Designing a minibinder for the strands of a BsuPI domain

An exposed stretch of beta sheet poses two chemical problems at once. Its backbone offers hydrogen bonds only to a partner in the proper alignment, while its side chains mix oily, polar and charged groups within a small area. Here that surface belongs to a bacterial intracellular proteinase inhibitor BsuPI domain-containing protein, and the partner is a 66-residue minibinder. All structures and binding outcomes described here are computed, not measured.

The target sequence is MLRKRLFFFLLAATFVVAGCGQSSLKLVKAEFAESVKGLNDYVVAERTTFKSGETINIYVQVQGLQSDPDGDKFTSWPIETVKVRDSKGRLLFTQKAFSDMKTYDEKQTEFVLPFQVTLTGEKGPYRIEGIVEDGITGERLTFELGLMLE

The starting binder is MKELEKKVRDLKKKIEAKGSKIVKVLAEMRPAMGLLVSFEDSFGNPHWVEAKNEEELELAKKIMLQ

Predicted structure:
């Protein structure tokens, strides 16, 4: 009994080390903003209804993208994909808001991945879907925001 | 012929090969870089293209709605 549990535990630990990345990617927040200047420096939008053709800011903050030493600097690889669906669930657009490696003077733990959309279309509800991927580890998270065009 | 025009005409050809056609513009989106326009075909399916500027976006609409 004890010997079988110990052997199974060692085998499971081996699979965890060999088969799992170290996961720390976490969504801190994703919300509409009136403006975004940087980490924790944004004005929250008190609305989810927008005019057709109005510029809409989205503040996105994540933790846990890998930050690897790269000479005197640190490199991370944030990949952010944005999808927009209409009220019928039809995928209207897909685009990458971020796709390039980023280099920083210091090790990073917080990342701001804001994006803007200027959406013209029929009145009604739309859904903005975000996918954040760590390009180094392959770890992913997703988020959704609903809006109304008037 | 420009790169956008070829992309749009090829997409239109694929849609027509399925027995469909574009019937209207569904939406436009202007992210920080580029411009996007989405079209509806006669089966209700969406198709989108990316343009570099407003002139290319208008050309895409012109070709698709012909």
């Amino acid at each position: 009994m004890l010997r079988k549990r110990l052997f199974f535990f060692l085998l499971a630990a081996t699979f965890v080390v060999a088969g799992c990345g170290q996961s720390s990617l976490k969504l801190v927040k994703a919300e509409f903003a009136e403006s975004v200047k940087g980490l924790n420096d944004y004005v929250v939008a008190e609305r989810t209804t927008f005019k057709s053709g109005e510029t809409i800011n989205i503040y996105v903050q994540v933790q846990g993208l890998q930050s690897d030493p790269d000479g005197d600097k640190f490199t991370s690889w944030p990949i952010e994909t944005v999808k927009v669906r209409d009220s019928k669930g039809r995928l209207l657009f897909t685009q990458k808001a971020f796709s390039d490696m980023k280099t920083y003077d210091e090790k990073q733990t917080e990342f701001v991945l804001p994006f803007q959309v200027t959406l013209t279309g029929e009145k009604g509800p739309y859904r903005i879907e975000g996918i954040v991927e760590d390009g180094i580890t392959g770890e992913r998270l997703t988020f959704e925001l609903g809006l109304m065009l008037e | 012929m420009k790169e956008l025009e070829k992309k749009v005409r090829d997409l239109k050809k694929k849609i027509e090969a399925k027995g469909s056609k574009i019937v209207k513009v569904l939406a436009e989106m202007r992210p920080a870089m580029g411009l996007l326009v989405s079209f509806e075909d006669s089966f209700g399916n969406p198709h989108w293209v990316e343009a570099k500027n407003e002139e290319e976006l208008e050309l895409a609409k012109k070709i698709m709605l012909q």

In the starting model, the binder's first strand makes backbone hydrogen bonds with target T118 and T120, while its second and third strands cover the target from R90 to Q95. Every residue named with a number up to 66 is the binder's, and every higher one is the target's. Each trial mutates the best design so far, called the baseline, and is judged against it.

Trial 1, L35F, is predicted to be harmless but brings no gain, so the baseline stays. Neither leucine nor phenylalanine at this second-strand position keeps hold of the target. Nearby M33 settles against target Q95, but the new aromatic ring finds no partner.

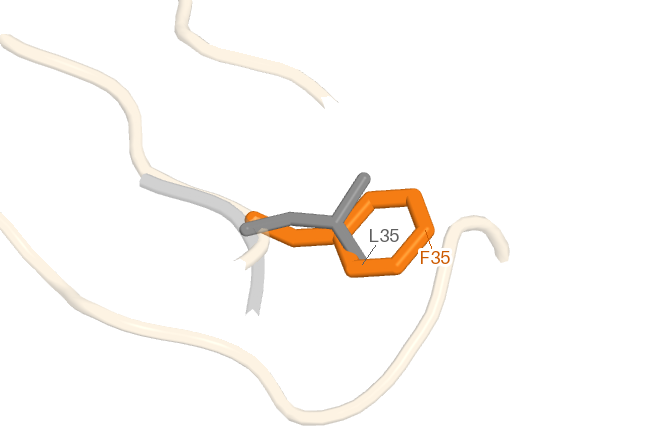
L35F, with the old side chain gray and the new one orange; target residues, blue in other close-ups, are too distant to be drawn. Throughout, dashed lines are the polar contacts of just the one model drawn; some don't hold up in repeat predictions, and the text doesn't count them.

In trial 2, E28D/R30Y comes out far behind in the prediction. Both original residues bond the first strand to the target backbone, at T120 and T118 respectively. The variant cannot be placed reliably. Aspartate's poor fit to strands may matter, but the two mutations cannot be separated.

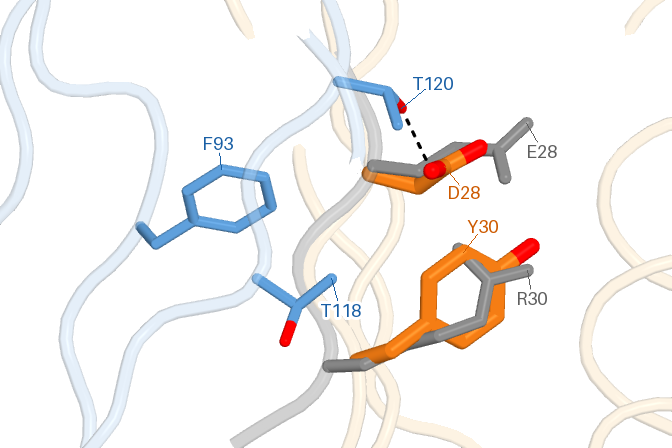
E28D/R30Y with target F93, T118 and T120.

Trial 3, K24V, is predicted to bind more weakly. The first-strand lysine forms a salt bridge with target E122, which valine cannot replace. That charge pair may help anchor the starting design, although the variant's placement is too uncertain to confirm it.

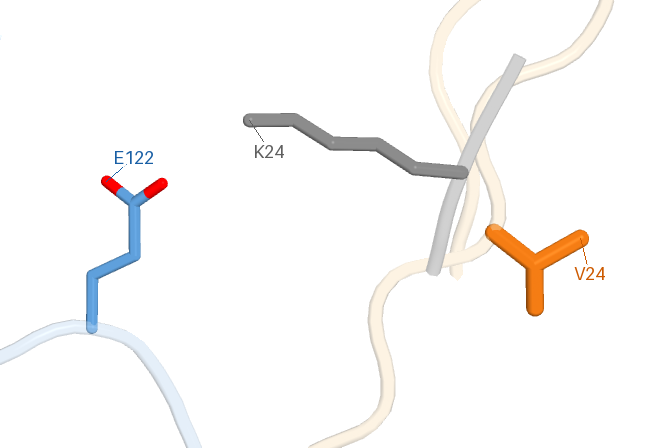
K24V laid onto the earlier pose, beside target E122.

Trial 4, L36V/G44W/P46W, scores far below the baseline. Originally, L36 on the second strand lies against target F93 and Q95, while on the third the G44 backbone bonds to R90 and P46 rests against it. No dependable pose emerges for the variant. Two tryptophans may crowd this corner, but no single mutation can be blamed.

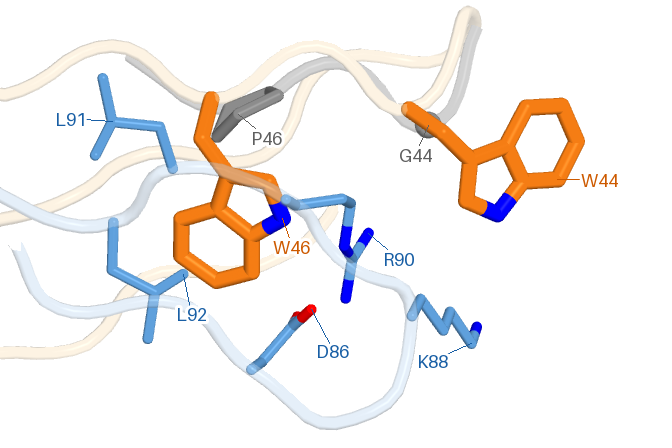
G44W/P46W laid onto the earlier pose, with target D86, K88, R90, L91 and L92.

E40A, in trial 5, scores level with the baseline and is not kept. Alanine removes the second strand's salt bridge to target R90, and the binder shifts: L26 takes over from E28 in pairing with target T120, and K24 parts from E122. New backbone bonds may offset the lost charge pairs.

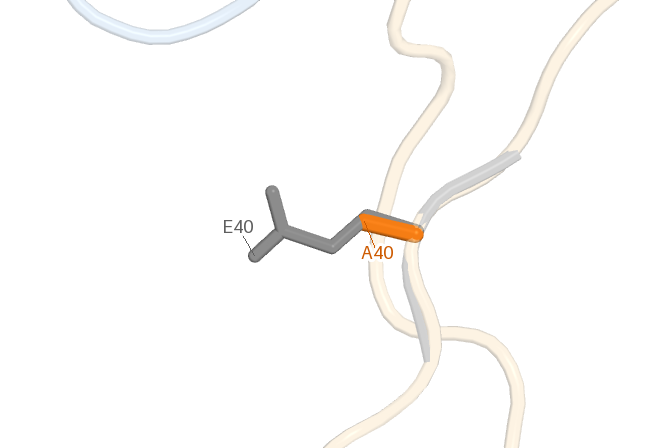
E40A, with the old binder laid onto the new pose and no target residue close enough to draw.

Trial 6, A32S, leaves predicted binding about the same and is set aside. This loop alanine only grazes target Q116, whereas serine meets F98. Again L26 replaces E28 opposite T120, and M29 loses target V117, so the contacts change without a net benefit.

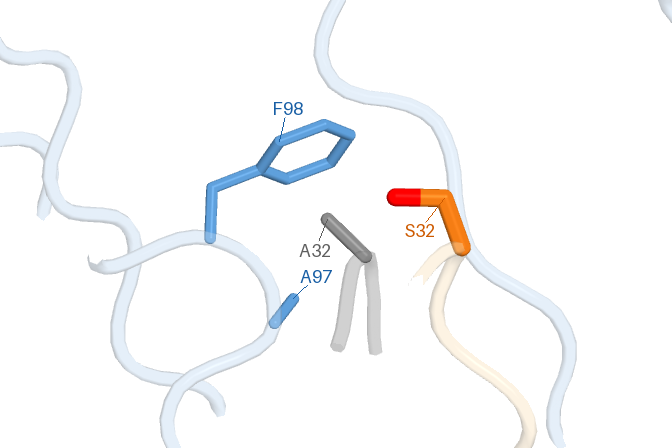
A32S with target A97 and F98, the old binder laid onto the new pose.

Trial 7, L4H/M33A/E58Q, is predicted to bind far more tightly and becomes the baseline. Positions 4 and 58 sit in helices, with no lasting target contact before or after. In the loop, M33 brushes target Q95, while A33 lies lightly by K96, A97 and S99. The V25 backbone now bonds to target T120, and L26 pairs with T120 and G121. Meanwhile E28 leaves T120, L26 leaves R90, and K24 loses its salt bridge.

A smaller loop residue may let the strand settle better, but none of these mutations is tested alone. Similar shifts bring no gain in trials 5 and 6, so the contacts do not explain the size of this one.

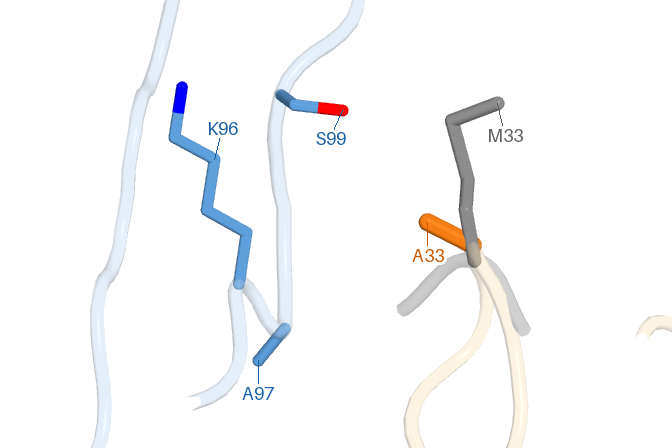
M33A with target K96, A97 and S99, the old binder laid onto the new pose.

In trial 8, P31I/P46E is expected to reduce affinity. On the first strand, isoleucine trades proline's contact with target A97 for V82, Q95 and V117. Glutamate at 46 only skims R90 and L91, where proline rested on R90 and L92. The first strand also slips back to its earlier pairing. Either mutation could be responsible.

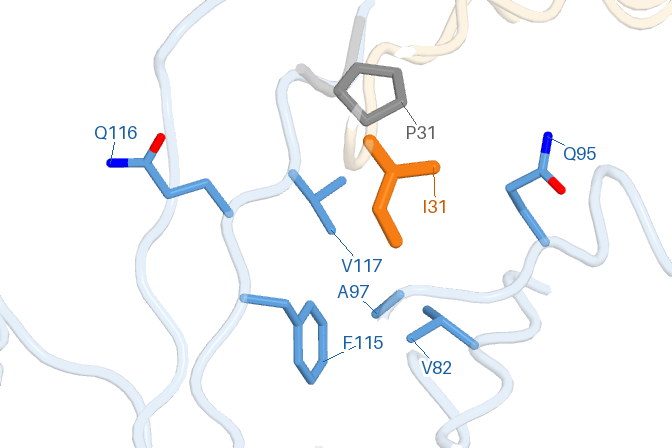
P31I with target V82, Q95, A97 and F115 to V117, the old binder laid onto the new pose.

Trial 9, L36V alone, comes out ahead in the prediction and is carried forward. Valine keeps leucine's contacts with target F93 and Q95, and nearby S38 gains one with L92. A shorter side chain that favors strands may help the sheet sit closer in this design. The same mutation was part of trial 4, a reminder that a losing combination says little about each member.

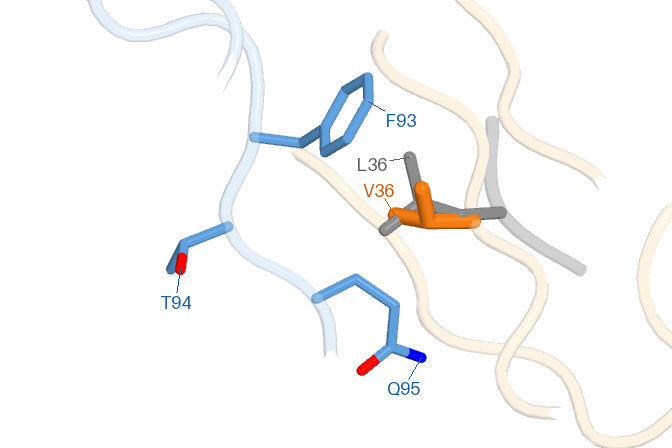
L36V with target F93, T94 and Q95.

S38A/E50T, in trial 10, is expected to enhance affinity, and both mutations join the baseline. On the second strand, alanine gives up serine's hydrogen bond to the target L92 backbone but still touches that residue. On the third, threonine largely withdraws from Q95, which glutamate leaned on. R30 also loses a backbone bond to target Q116. A methyl group may suit the oily L92 better than a hydroxyl, but these losses do not explain the gain, and the credit cannot be divided.

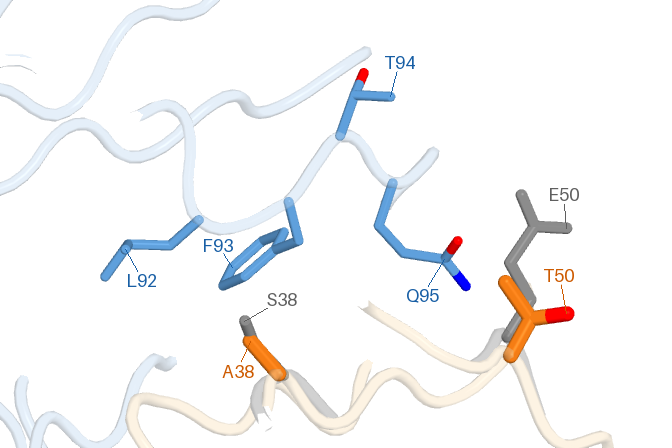
S38A/E50T with target L92, F93, T94 and Q95.

Trial 11, P46V, scores below the baseline. Valine meets target R90 and L92 as proline does, A27 gains a contact with L92, and R30 recovers its bond to Q116. Nothing here explains the drop, though a branched side chain may fit less comfortably than the compact ring.

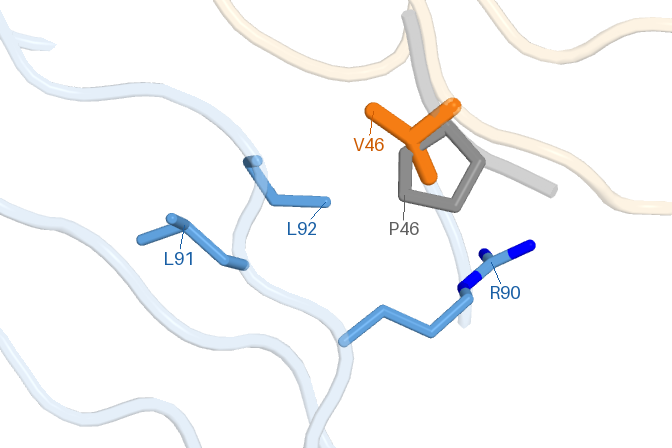
P46V with target R90, L91 and L92.

Trial 12, P46E alone, is predicted to be very harmful. Glutamate stays against target R90 but forms no salt bridge with it, and the contact with L92 disappears. The likely cost is exchanging a nonpolar contact for a charge that is poorly compensated, despite the arginine next door.

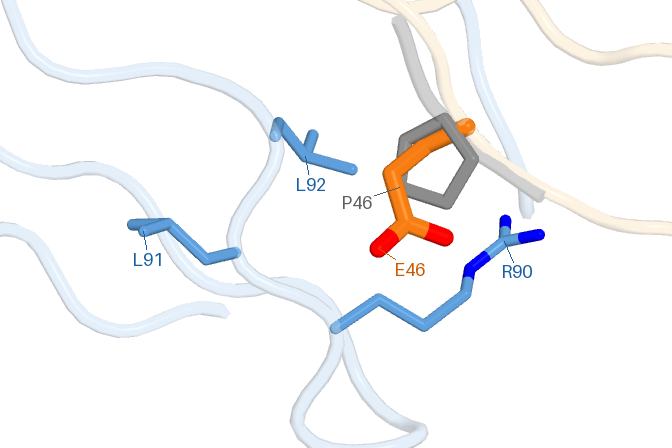
P46E with target R90, L91 and L92.

With A27V, trial 13 falls far behind in the prediction. The first-strand alanine touches target F93, and valine reaches L92 and L119 as well. Positions 30, 32 and 33 gain contacts, but L26 loses its backbone bond to G121, and M29 loses A97 and F115. The added bulk seems to wedge the strand out of its seat.

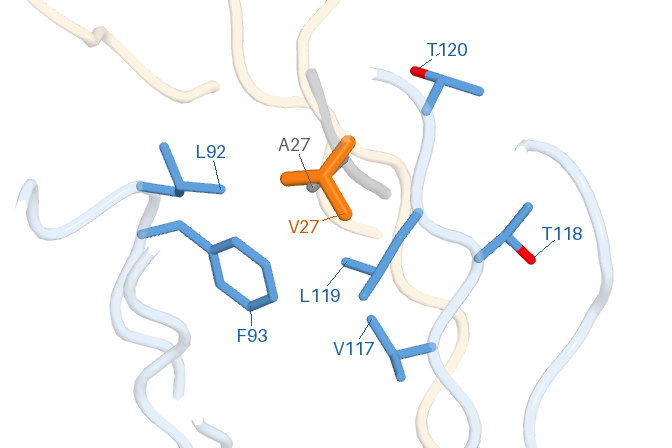
A27V with target L92, F93 and V117 to T120.

Trial 14, M29A/G44W, is predicted to bind much more weakly. From the first strand, methionine spreads across target V82, F93, Q95, A97, F115 and V117, while alanine reaches only F93 and V117. W44 preserves glycine's backbone bond to R90. Emptying a largely hydrophobic hollow is the likelier cause, although the tryptophan may contribute.

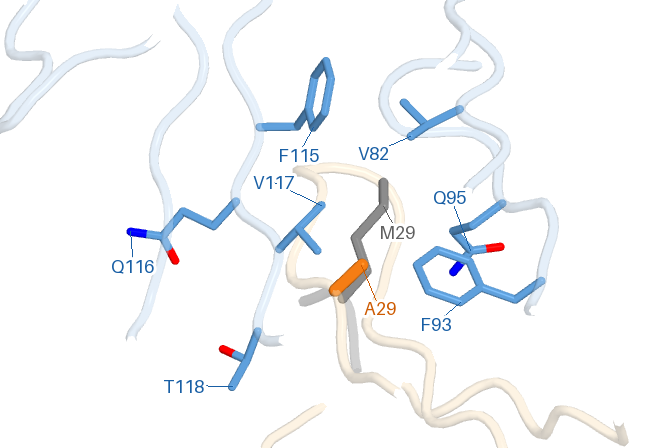
M29A with target V82, F93, Q95 and F115 to T118.

E28R, in trial 15, scores far below the baseline. The backbone at 28, now paired with target T118, holds that bond, and arginine adds contact with the same threonine. Elsewhere M29 loses A97 and G34 loses its bond to Q95. Reversing the charge close to the binder's own R30 may unsettle the strand, but the local contacts offer no clear reason.

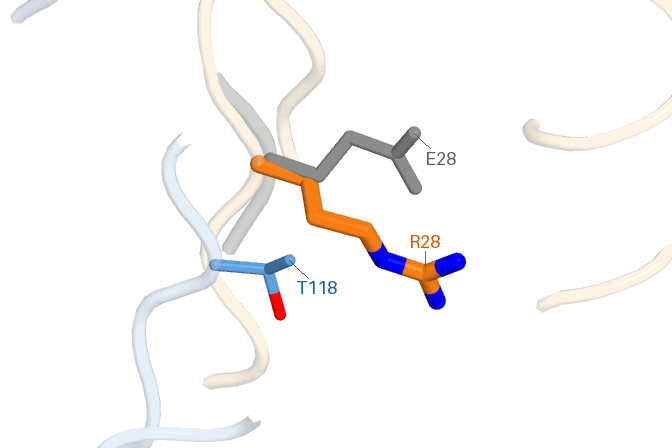
E28R with target T118.

Trial 16, G34S, is predicted to be harmful. Glycine at the start of the second strand bonds through its backbone to target Q95, whereas serine merely brushes Q95 and K96. Despite gains at 30, 33 and 50, A38 loses target L92 and W48 loses L91. The exit from the loop may need glycine's backbone freedom.

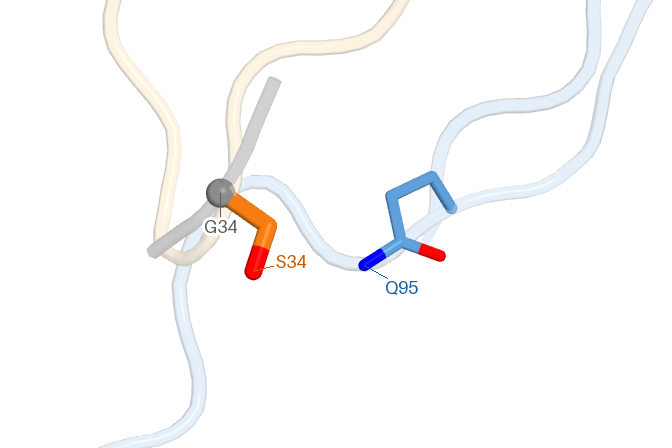
G34S with target Q95.

Trial 17, P31A, is predicted to be helpful and enters the baseline. Alanine retains the contact with target A97 and adds F115. R30 pairs with the Q116 backbone, and A32 pairs with A97 and touches F98, although G34 lets go of Q95. Removing proline's ring probably frees the end of the strand to align with the target, without the bulk of the isoleucine in trial 8.

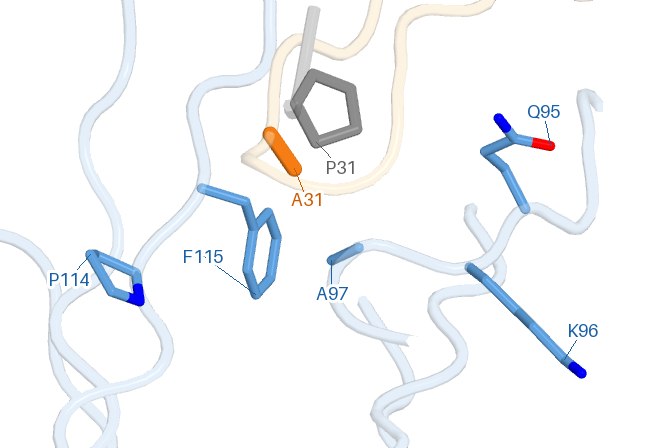
P31A with target Q95, K96, A97, P114 and F115.

In trial 18, the reversal V36L makes little difference to the prediction, and valine stays. Both residues lie against target F93 and Q95, though with leucine M29 loses A97 and V117, and A38 loses L92. Valine's earlier advantage seems to depend on the surrounding sequence.

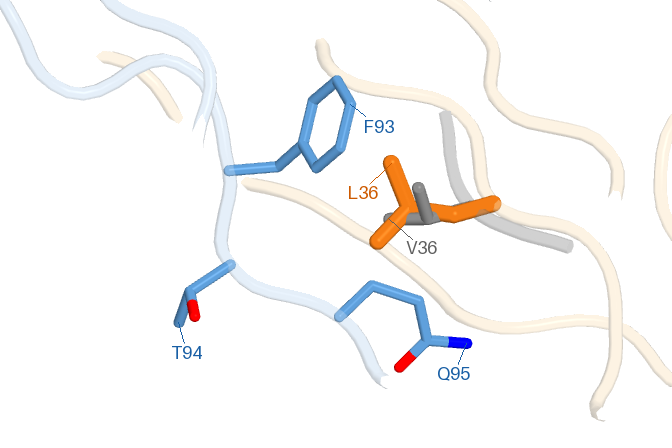
V36L with target F93, T94 and Q95.

Trial 19, P46A, is predicted to be harmless, with no gain to displace proline. Alanine maintains the contacts with target R90 and L92. Taken with valine and glutamate, this suggests that compact nonpolar shape matters here more than the ring itself.

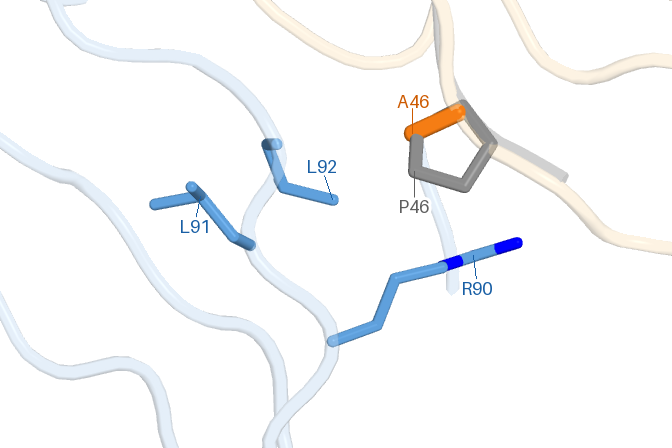
P46A with target R90, L91 and L92.

The best design is the one from trial 17, carrying L4H/P31A/M33A/L36V/S38A/E50T/E58Q. It scores far above the start, and its interface is modelled with confidence.

Its sequence is MKEHEKKVRDLKKKIEAKGSKIVKVLAEMRAAAGLVVAFEDSFGNPHWVTAKNEEELQLAKKIMLQ

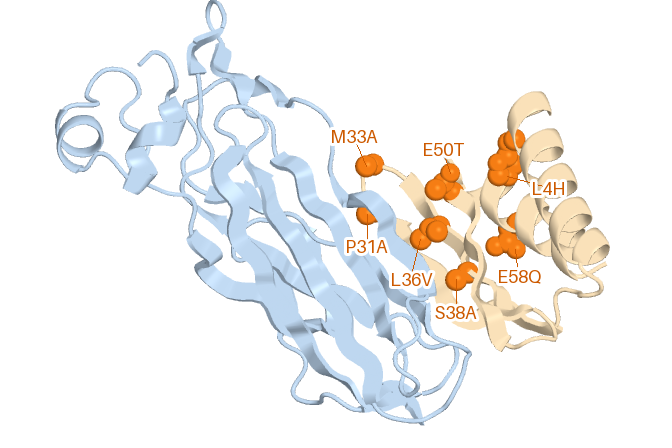
The final complex, with the target pale blue, the binder pale orange and side chains that differ from the start as orange spheres.

The predictions favor a binder that follows this target's backbone closely. L26, E28 and R30 pair with the stretch from target Q116 to G121, and loop alanines 32 and 33 pair with A97. A long hydrophobic side chain at 29 covers the hollow around target F93, F115 and V117, supported by valine or leucine at 36 and by W48, which was never varied. Around them, the favored residues are small: alanine at 27 and 31, glycine at 34, and proline or alanine at 46. Alanines at 33 and 38 fit this pattern, though each arrived with other mutations. At the rim, K24 and E40 form salt bridges with target E122 and R90, although the E40 bridge appears dispensable in the starting design.

The predictions argue against extra bulk at 27, arginine at 28, serine at 34, valine at 24, and valine or glutamate at 46. Shrinking 29 and placing tryptophan at 44 are also suspect, on the evidence of combined mutations. On this surface, room for the backbones to meet appears to count for more than additional side-chain contacts.